Heavy- and light-chain swaps in an antibody Fv modelled against the ribosomal silencing factor RsfS

The target is RsfS from [Eubacterium] brachy, possibly one domain of the full protein. RsfS proteins bind the large ribosomal subunit and keep it from joining the small one. The binder is an antibody Fv, a paired heavy and light variable domain. All structures and outcomes here are computed by a structure prediction model, and no experiment has tested them.

Target sequence: MNIKETVLFIKEKIEEKKGEDVIIFDIGKKTSIADYMLIASVSNERLLGAVAEYIDDELAELGIHHKNIEGKKESGWILIDYNDIIVNLLTSDMRDKYSIEKIWVDCDRLM

The site combines helix residues (K4, E5, T6, L8, F9, K11, E12, E61, L62) with nearby loop residues (M1, N2, G63, I64, M111). It offers a greasy patch around F9 and L62, lysines at K4 and K11, and acids at E5, E12 and E61.

Starting design, heavy chain then light chain: VH: QVQLQQSGAELVKPGASVKLSCKASGYTFTEHLIYWVKQRPGQGLEWIGEIYPGDGDSNFNEKFKSKATLTVDKSSSTAYMQLSSLTSEDSAVYYCTRMFPVAYWGQGTLVTVSA VL: DIQMTQSPASLSVSVGETVTITCRASENIDKQLAWYQQKQGKSPQLLVYAASKLADGVPSRFSGSGSGTQYSLKINSLQSEDFGSYYCQHNYGLPLTFGGGTKLEIK

The two are predicted to dock like this:
């Protein structure tokens, strides 16, 4: 699958489930971890779990399977590893607290 | 409704260039890639390349890398493909398509290269 | 590059018959395969994606199956509107490649 198509699809699915403030960093020039880092806000822990499950199910329908899922909805942060794409879903307060997008401020943004 | 409206048929001479257009509507142009596909008369389908309208980044089938140039105009939601140094082998119908996850195809543009 | 070998190249069949078209990839494509129908003078239309998922509006007489390197499109109880050409296509990696096509003709 085209990696750029995949990360854009993930963004669309997050927004369909009321995820907000989706940022996609093009990180492949800076690190070998992945090509894209996606960061999105979700309003509460229940929605965080639901959005993570929705992404997983929708990509599996297309034959795209996660390598790992880390974190739990109760922690306010779920990470889904799709090898070339790292998806971070956070509650708004945990996103502010950890400020993880600071790591990537020098990267180009796809979105 | 998602629509891709392509420019009209072209009759061109060998060695010339042609620029084909593909106007998108019914969706946010910068959220999906545009693909280009060639079909010679009575033949199968060949992928030429793809472009992301958000940043203009393109990938090409190696076979077409020196033949085709892909561009976009975000303000008009229009993708373009320029074909250079035309030969009779370039006579074909050319499609633009938004393939993923569900494919929508333009109606095709016939290019005829004739002396 | 992943080569897609599609068979048969053509079929002559009657309305009401069941047809199977096959597509072999030169390497594992992990079900990342689509089937398209193209009627004479028209653009291709998506029938099946992800090897087995029917696109919206496609009649249930169409079905896709397969895994790894081998895939099939089956048309049960063929209808007159089903005549035309059929193509498989992988999206496992670049370049995207199509099968050579199957022309389905009325007998």
């Amino acid at each position: 699958m085209n990696i750029k198509e995949t990360v854009l699809f993930i963004k669309e699915k997050i927004e369909e489930k009321k995820g907000e403030d989706v940022i996609i960093f093009d990180i492949g020039k800076k690190t070998s971890i992945a090509d894209y880092m996606l960061i999105a806000s979700v309003s509460n822990e229940r929605l965080l779990g639901a959005v993570a499950e929705y992404i997983d199910d929708e990509l599996a329908e297309l034959g795209i399977h996660h390598k790992n899922i880390e974190g739990k909805k109760e922690s306010g942060w779920i990470l889904i590893d799709y090898n070339d794409i790292i998806v971070n879903l956070l509650t708004s307060d945990m996103r502010d607290k950890y400020s993880i997008e600071k790591i990537w401020v020098d990267c180009d943004r796809l979105m | 409704q998602v629509q891709l409206q392509q420019s009209g048929a072209e009759l061109v001479k060998p060695g010339a260039s042609v620029k084909l257009s593909c106007k998108a509507s019914g969706y946010t142009f910068t959220e999906h890639l545009i693909y280009w596909v060639k079909q010679r008369p009575g033949q199968g389908l060949e992928w030429i390349g793809e472009i992301y309208p958000g940043d203009g980044d393109s990938n090409f089938n190696e076979k077409f890398k020196s033949k085709a140039t892909l561009t976009v105009d975000k303000s008009s939601s229009t993708a373009y493909m320029q074909l250079s140094s035309l030969t009779s082998e370039d006579s074909a119908v050319y499609y633009c398509t938004r393939m993923f996850p569900v494919a929508y195809w333009g109606q095709g543009t016939l290019v005829t290269v004739s002396a | 590059d992943i080569q897609m070998t599609q068979s048969p190249a053509s079929l002559s069949v009657s309305v009401g018959e069941t047809v199977t078209i096959t597509c072999r990839a030169s390497e594992n494509i992990d079900k990342q395969l689509a089937w398209y129908q193209q009627k004479q003078g028209k653009s291709p239309q998506l029938l099946v994606y992800a090897a087995s998922k029917l696109a919206d509006g496609v009649p249930s007489r169409f079905s896709g199956s397969g895994s790894g390197t081998q895939y099939s499109l089956k048309i049960n109880s063929l209808q007159s509107e089903d005549f035309g050409s059929y193509y498989c296509q992988h999206n496992y990696g670049l370049p995207l490649t199509f099968g050579g096509g199957t022309k389905l003709e009325i007998k």

Numbering runs sequentially along each chain. Binder residues are labelled heavy or light; the other residues named belong to the target. In the starting model, heavy F100 and P101 cover the greasy patch, heavy D55 and D57 pair with K4, and the light chain reaches M1, E61 and L62. Each mutant below is compared with the reference, the best design so far, which at first is this starting design.

1. The first mutant combines three light-chain swaps: A50I, K53Y and Y92R. In the reference, light A50 rests against L62, light K53 forms a salt bridge with E61, and light Y92 pairs backbone to backbone with M1. The mutant shows a predicted loss, and the reference stands. Light I50 still meets L62, but light Y53 and R92 make only slight contact with E61 and M1, and the unchanged light Y49 leaves L62. Tyrosine cannot replace lysine's charge pairing with E61, which may contribute.

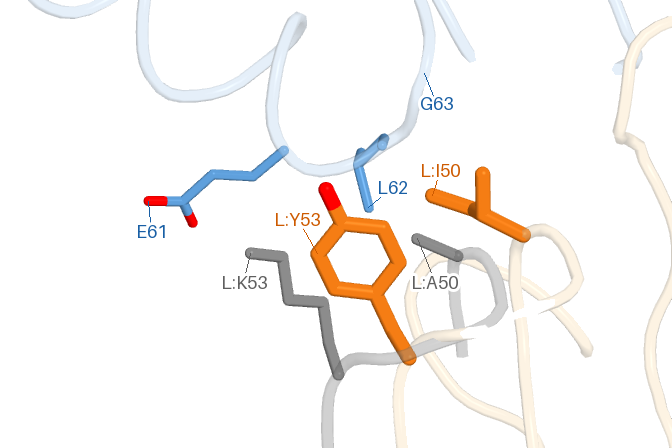
Light A50I and K53Y near E61, L62 and G63 of the target, with old side chains in gray, new ones in orange and target residues in blue. In every panel, a dashed line is a polar contact in that particular model; some don't hold up in repeat predictions, and the text doesn't count them.

2. The next mutant carries heavy L33R, heavy Y52W and light N91L. Heavy L33 lies against K4 and E5, heavy Y52 covers K4, L8 and L110, and light N91 shares a backbone pairing with M1. The swaps are predicted to impair binding severely, so the reference is unchanged. The model does not settle on a reliable placement, so no new contacts can be read. Arginine brings a positive charge close to K4, a possible source of repulsion, but the three swaps are not separated.

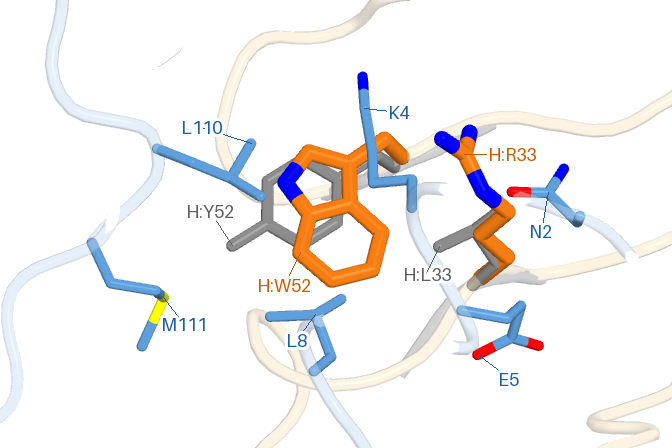
Heavy L33R and Y52W laid onto the earlier design's pose, with target residues N2, K4, E5, L8, L110 and M111.

3. Here heavy L33M is joined by light Y92N. The old heavy leucine touches K4 and E5, and the old light tyrosine pairs through its backbone with M1. The predicted effect is negative, and neither swap is kept. Heavy M33 holds E5 but not K4, light N92 only grazes M1, and heavy E31 gains contact with M111. These contacts do not show which swap is responsible.

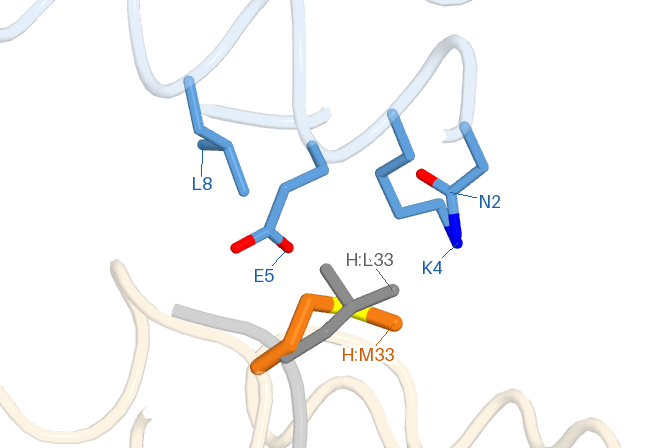
Heavy L33M beside target residues N2, K4, E5 and L8.

4. This mutant has heavy D55F, light A50V and light Y92R. Heavy D55 forms a salt bridge with K4, light A50 touches L62, and light Y92 makes the backbone pairing with M1. Binding is predicted to be about the same, and the reference stays in place. Heavy F55 finds no lasting contact, while light V50 keeps L62 and light R92 keeps the backbone pairing. Heavy Y35 also gains a hydrogen bond to N2. Heavy D57 still pairs with K4, which may cover for the missing aspartate.

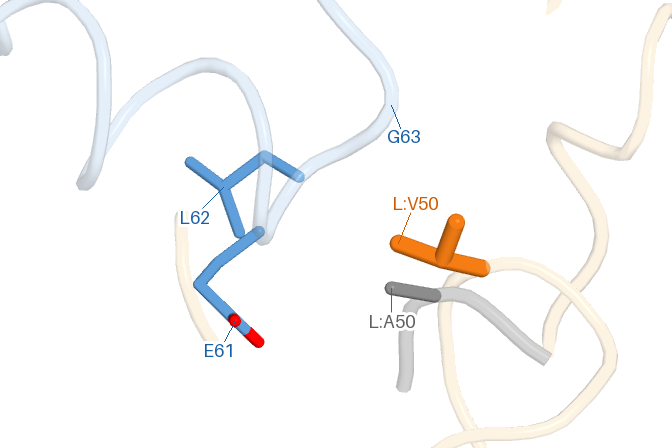
Light A50V beside target residues E61, L62 and G63.

5. Heavy L33Y, heavy F100V and light K53N are tested together. Heavy L33 touches K4 and E5, heavy F100 spreads over M1, E5, F9 and L62, and light K53 bridges to E61. The result is a large predicted loss, and the reference remains. Once more the model gives no dependable placement, so the new contacts are unknown. Valine offers less greasy surface than phenylalanine, which may weaken the hold on F9 and L62, though the other swaps could also matter.

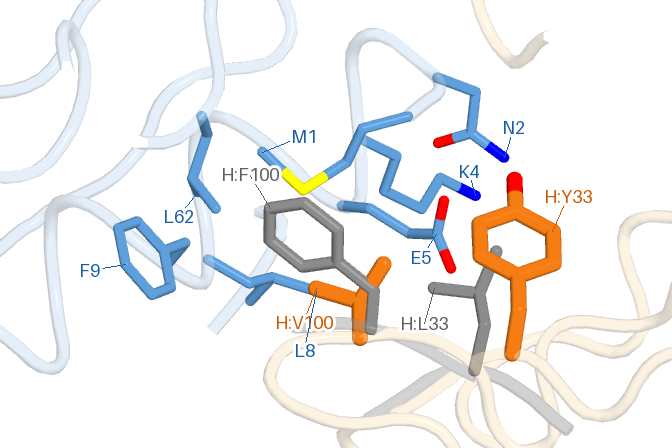
Heavy L33Y and F100V with target residues M1, N2, K4, E5, L8, F9 and L62.

6. Two conservative heavy-chain swaps follow, Y52F and D57E. Heavy Y52 lies over K4, L8 and L110, and heavy D57 pairs with K4. The predicted effect is neutral, and neither swap is carried forward. Heavy F52 keeps all three contacts and heavy E57 keeps its salt bridge. Around them, heavy L33 trades K4 for N2, and heavy E31 loses both its bridge to K11 and its unfavorable closeness to E15. The new residues preserve aromaticity and charge, which fits the lack of change.

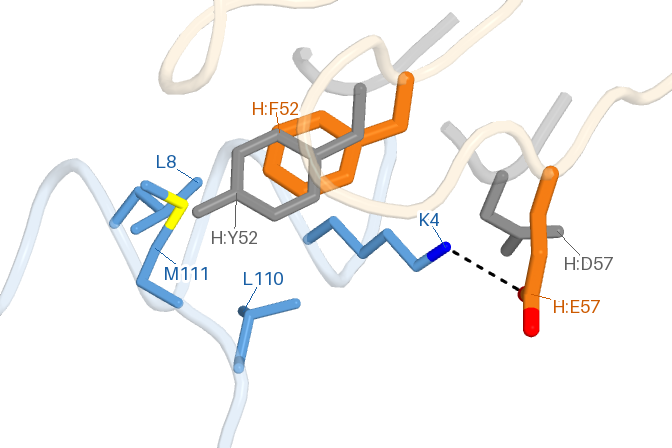
Heavy Y52F and D57E with target residues K4, L8, L110 and M111.

7. This mutant combines heavy E31Y, heavy Y52F and light Y92L. In the reference, heavy E31 bridges to K11 but sits near the like charge of E15, heavy Y52 covers K4, L8 and L110, and light Y92 pairs through its backbone with M1. The three swaps are predicted to improve binding, and all enter the new reference. Heavy Y31 now touches L8 and E12 and hydrogen-bonds to K11. Heavy F52 keeps K4 and L8, while light L92 has only a slight hold on M1. Heavy L33 turns to N2 and gives a backbone hydrogen bond to E5, heavy F100 adds T6, and heavy Y35 lets go of E5. Tyrosine at heavy 31 provides aromatic surface without a charge to clash with E15, a likely but unisolated benefit.

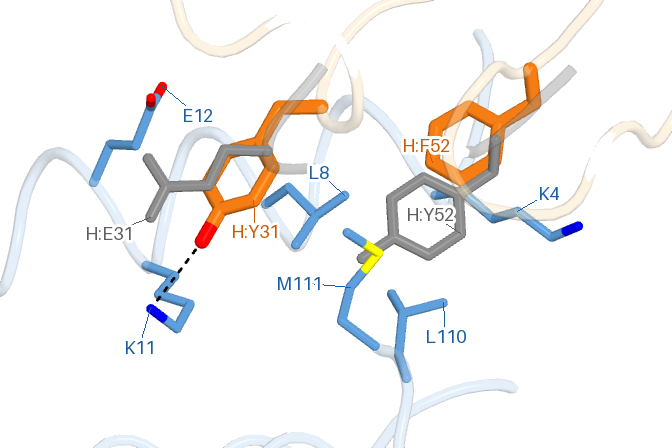
Heavy E31Y and Y52F with target residues K4, L8, K11, E12, L110 and M111.

8. Heavy T28I and heavy G54F are now placed in the updated reference. Heavy T28 makes a glancing contact with E12, and heavy G54 has no lasting contact with the target. Together they are predicted to diminish binding strongly, and the reference is retained. Heavy I28 behaves much as threonine did, and heavy F54 actually gains contact with L110. The contacts therefore do not explain the loss.

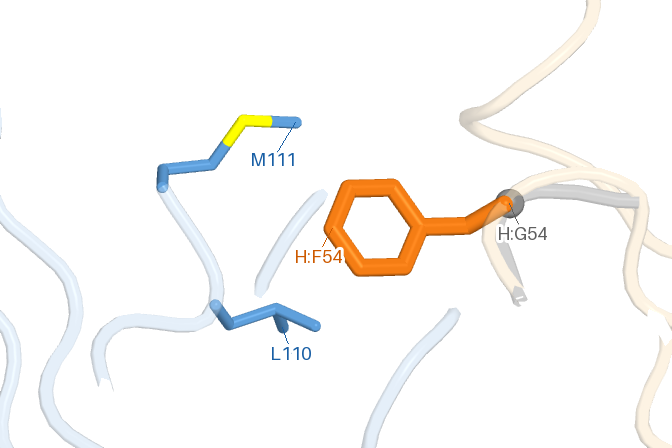
Heavy G54F with target residues L110 and M111.

9. The following mutant pairs heavy Y31D with heavy G54L. Heavy Y31 touches L8 and E12 and hydrogen-bonds to K11; heavy G54 has no steady partner. A predicted loss follows, so both swaps are dropped. Heavy D31 sits near E15, and heavy L54 reaches M111. Heavy L33 returns to K4, giving up N2 and its backbone bond to E5; heavy Y35 regains E5, and heavy D55 loses K4. Repulsion between heavy D31 and E15 is one plausible cause.

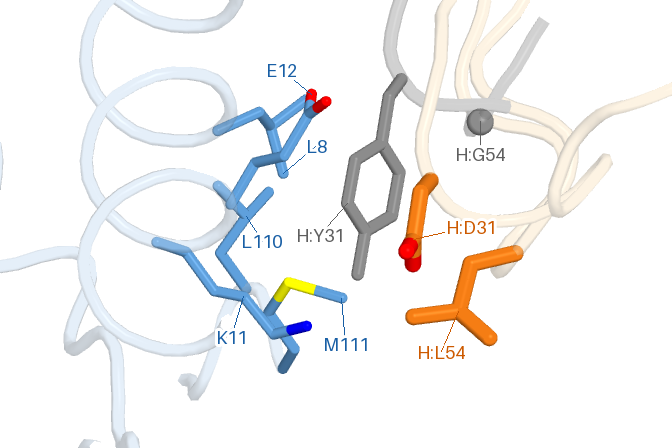
Heavy Y31D and G54L with target residues L8, K11, E12, L110 and M111.

10. Heavy Y31G, heavy G54I and light Y49R come next. Heavy Y31 again supplies contacts to L8, E12 and K11, heavy G54 supplies none that last, and light Y49 lightly meets E61 and L62. The mutant is predicted to impair binding, leaving the reference as it was. Heavy G31 has only faint contact with E5 and L8, heavy I54 touches M111, and light R49 forms a salt bridge with E61. Glycine has no side chain to replace tyrosine's contacts, and the additions elsewhere do not appear to compensate.

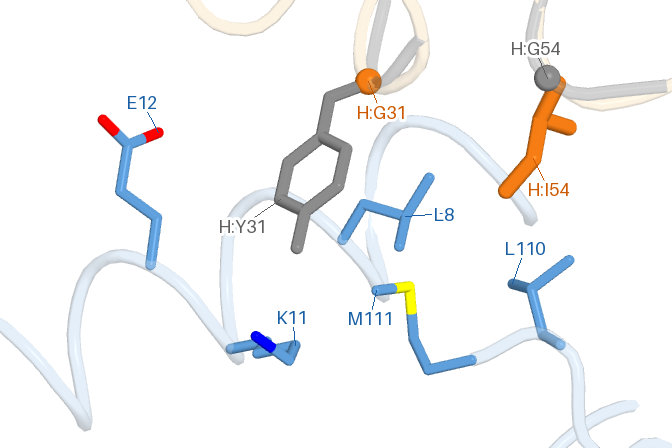
Heavy Y31G and G54I with target residues L8, K11, E12, L110 and M111.

11. Heavy Y31E is combined with heavy F100I. The tyrosine contacts L8, E12 and K11, and the phenylalanine covers E5, T6, F9, L62 and I64. The predicted effect is strongly negative, and the reference holds. Heavy E31 forms a salt bridge with K11 and touches M111. Heavy I100 meets M1, E5 and F9 but misses T6, L62 and I64. Heavy Y35 regains E5 and heavy E50 bonds to N2, while heavy L33 loses its backbone bond and heavy P101 loses L62. Isoleucine lacks the aromatic ring, which may explain part of the shrinking greasy contact.

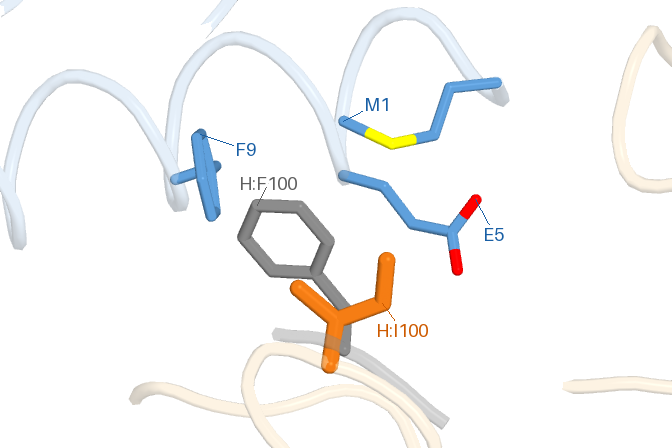
Heavy F100I, with the old binder laid onto the new pose, beside target residues M1, E5 and F9.

12. This mutant joins heavy Y31E, L33I and D57E. Heavy Y31 has its contacts with L8, E12 and K11, heavy L33 touches N2 and E5 and bonds to E5 through its backbone, and heavy D57 pairs with K4. The combination is predicted to diminish binding, and none of it is kept. Heavy E31 bridges to K11 and touches M111, heavy I33 lies against K4 and E5 without the backbone bond, and heavy E57 keeps K4. Heavy Y35 regains E5, heavy F52 gains L110, and heavy F100 loses T6. The charge pair with K11 may not make up for tyrosine's lost contacts.

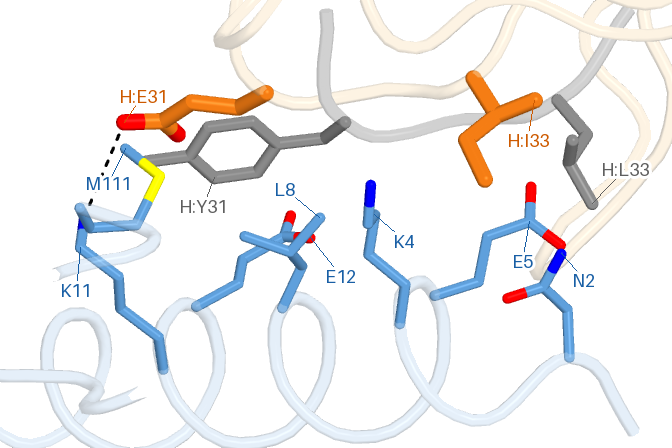
Heavy Y31E and L33I with target residues N2, K4, E5, L8, K11, E12 and M111.

13. Heavy L33V and heavy M99L are introduced together. Heavy L33 touches N2 and E5 and gives the backbone bond to E5, whereas heavy M99 has no steady target contact. There is a predicted gain, and both swaps join the reference. Heavy V33 repeats every contact of leucine, and heavy L99 still has none of its own. The contacts do not explain the improvement or divide it between the two swaps.

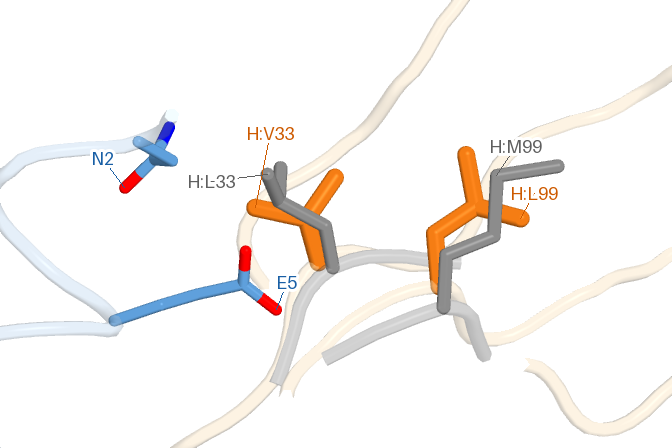
Heavy L33V and M99L with target residues N2 and E5.

14. Heavy V33I is tried with light Y49L. Heavy V33 holds N2 and E5, including the backbone bond, and light Y49 hydrogen-bonds to E61. No clear change in binding is predicted, and the reference is not replaced. Heavy I33 preserves valine's contacts, light L49 swaps the bond to E61 for contact with L62, and light Q32 gains a side-chain bond to the backbone of M1. A polar contact exchanged for a greasy one is consistent with an even result.

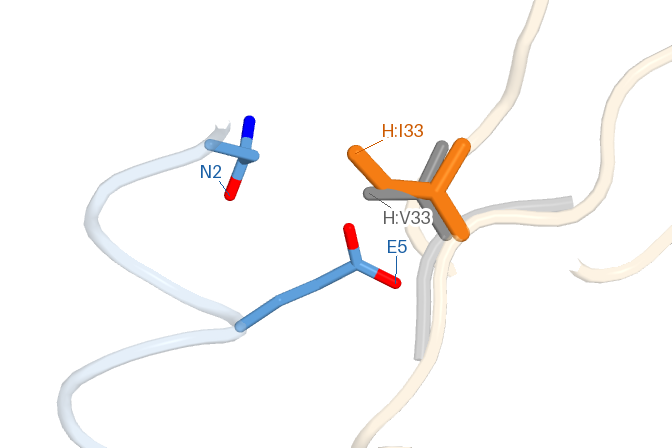
Heavy V33I with target residues N2 and E5.

15. Heavy F100H and light K53R form the next mutant. Heavy F100 spans M1, E5, T6, F9, L62 and I64, and light K53 makes only marginal contact with E61. A large predicted loss results, and the reference stays. Heavy H100 retains M1 alone. Light R53 does gain contact and a salt bridge with E61, but light L92 loses its backbone pairing with M1. Histidine is more polar than phenylalanine and probably suits the greasy F9, L62 and I64 less well.

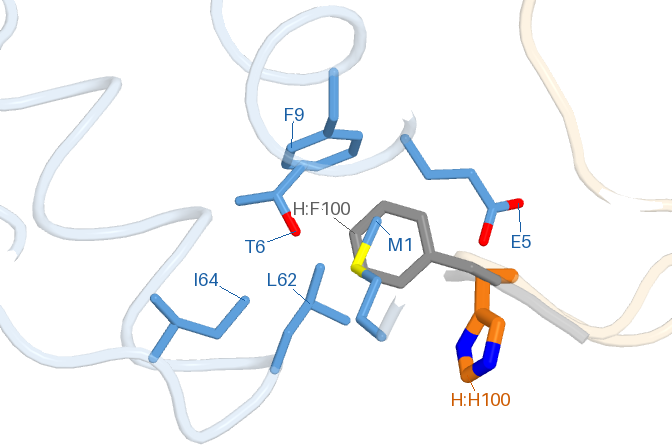
Heavy F100H with target residues M1, E5, T6, F9, L62 and I64.

16. Three heavy-chain acids are replaced at once: E50Y, D55T and D57Y. Heavy E50 is only loosely near N2, while heavy D55 and D57 both form salt bridges with K4. The set is predicted to impair binding severely, and the reference is kept. No trustworthy placement emerges, so the replacements cannot be assigned contacts. Removing both negative partners of K4 is a likely contributor, though heavy E50Y is not ruled out.

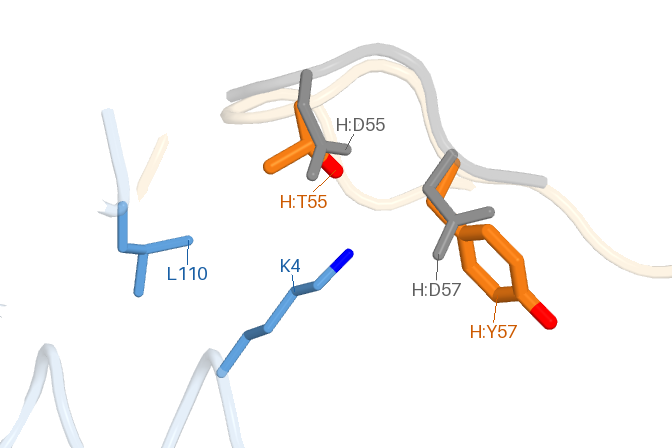
Heavy D55T and D57Y laid onto the earlier design's pose, with target residues K4 and L110.

17. Heavy H32Y is paired with light K53N. Heavy H32 has slight contact with E5 and E12, and light K53 has little hold on E61. The pair is predicted to boost binding, and both swaps enter the reference. Heavy Y32 meets F9 and E12 and hydrogen-bonds to E12, while the side chain of light N53 bonds to the backbone of E61. Heavy T28 also bonds to E12, and light Y49 touches E61. Tyrosine can offer F9 an aromatic face and E12 a polar group, which may help; the share due to light N53 is unknown.

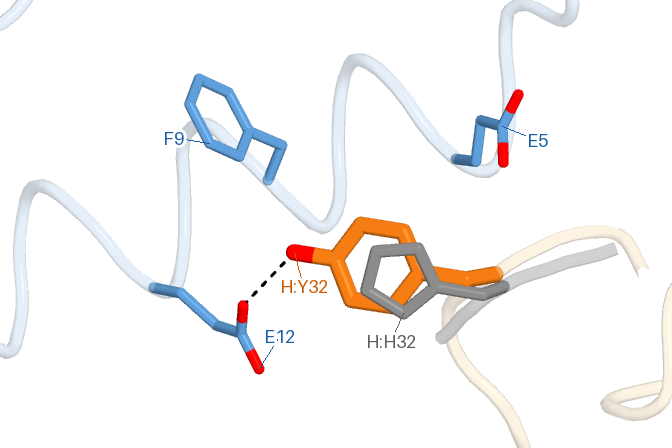
Heavy H32Y with target residues E5, F9 and E12.

18. The last mutant carries heavy V33I, E50L and D57E. Heavy V33 touches N2 and E5 with its backbone bond to E5, heavy E50 is marginal at N2, and heavy D57 pairs with K4. The predicted effect is negative, and the reference is unchanged. Heavy I33 keeps valine's contacts, but heavy L50 and E57 have no lasting ones. The lost charge pair with K4 may contribute, although heavy E50L is not separated from it.

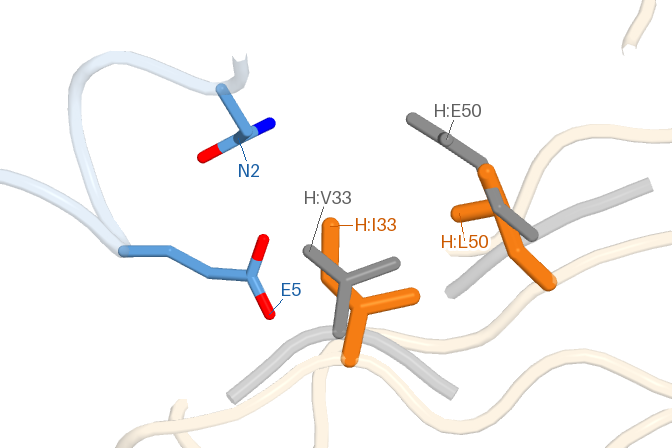
Heavy V33I and E50L with target residues N2 and E5.

The overall best design is therefore the mutant of paragraph 17. It differs from the start by heavy E31Y, H32Y, L33V, Y52F and M99L and light K53N and Y92L, and its predicted gain over the start is large.

Final design, heavy chain then light chain: VH: QVQLQQSGAELVKPGASVKLSCKASGYTFTYYVIYWVKQRPGQGLEWIGEIFPGDGDSNFNEKFKSKATLTVDKSSSTAYMQLSSLTSEDSAVYYCTRLFPVAYWGQGTLVTVSA VL: DIQMTQSPASLSVSVGETVTITCRASENIDKQLAWYQQKQGKSPQLLVYAASNLADGVPSRFSGSGSGTQYSLKINSLQSEDFGSYYCQHNLGLPLTFGGGTKLEIK

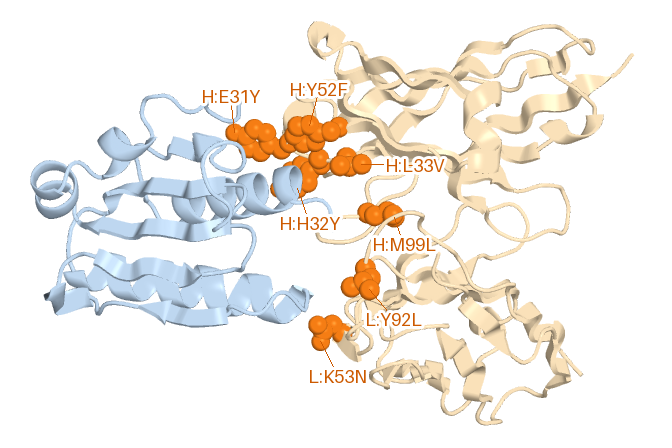
The whole final complex, with the target in pale blue, the binder in pale orange and the side chains that differ from the start as orange spheres.

What this target wants from a binder, as far as the predictions show, is a greasy, aromatic center flanked by well-placed polar and charged groups. At heavy 100 they favor phenylalanine against F9, L62 and I64: valine, isoleucine and histidine all appear in strongly impaired mutants, though never alone. Tyrosine is favored at heavy 31, where aspartate, glycine and glutamate all accompany losses, and at heavy 32, where it reaches F9 and E12. Heavy 33 suits a compact greasy residue such as valine, with isoleucine close behind; arginine and tyrosine occur only in mutants that lose a reliable placement.

K4 wants a negative partner. Heavy D55 alone seems dispensable while heavy D57 remains, but losing both accompanies a severe loss. Glutamate at heavy 57 can keep the pairing, though not in every setting. Heavy 52 accepts tyrosine or phenylalanine over K4 and L8. Heavy 54 is best left as glycine, since phenylalanine, leucine and isoleucine gain contacts there yet appear only in impaired mutants.

On the light chain, residue 50 can stay small and greasy against L62, and asparagine at 53 can hold the backbone of E61. Light 92 tolerates varied side chains, perhaps because its main link to M1 runs through the backbone. The general caution is that an added contact or salt bridge is not enough: the predictions do not favor one that comes at the expense of the aromatic center or the charge pairing with K4.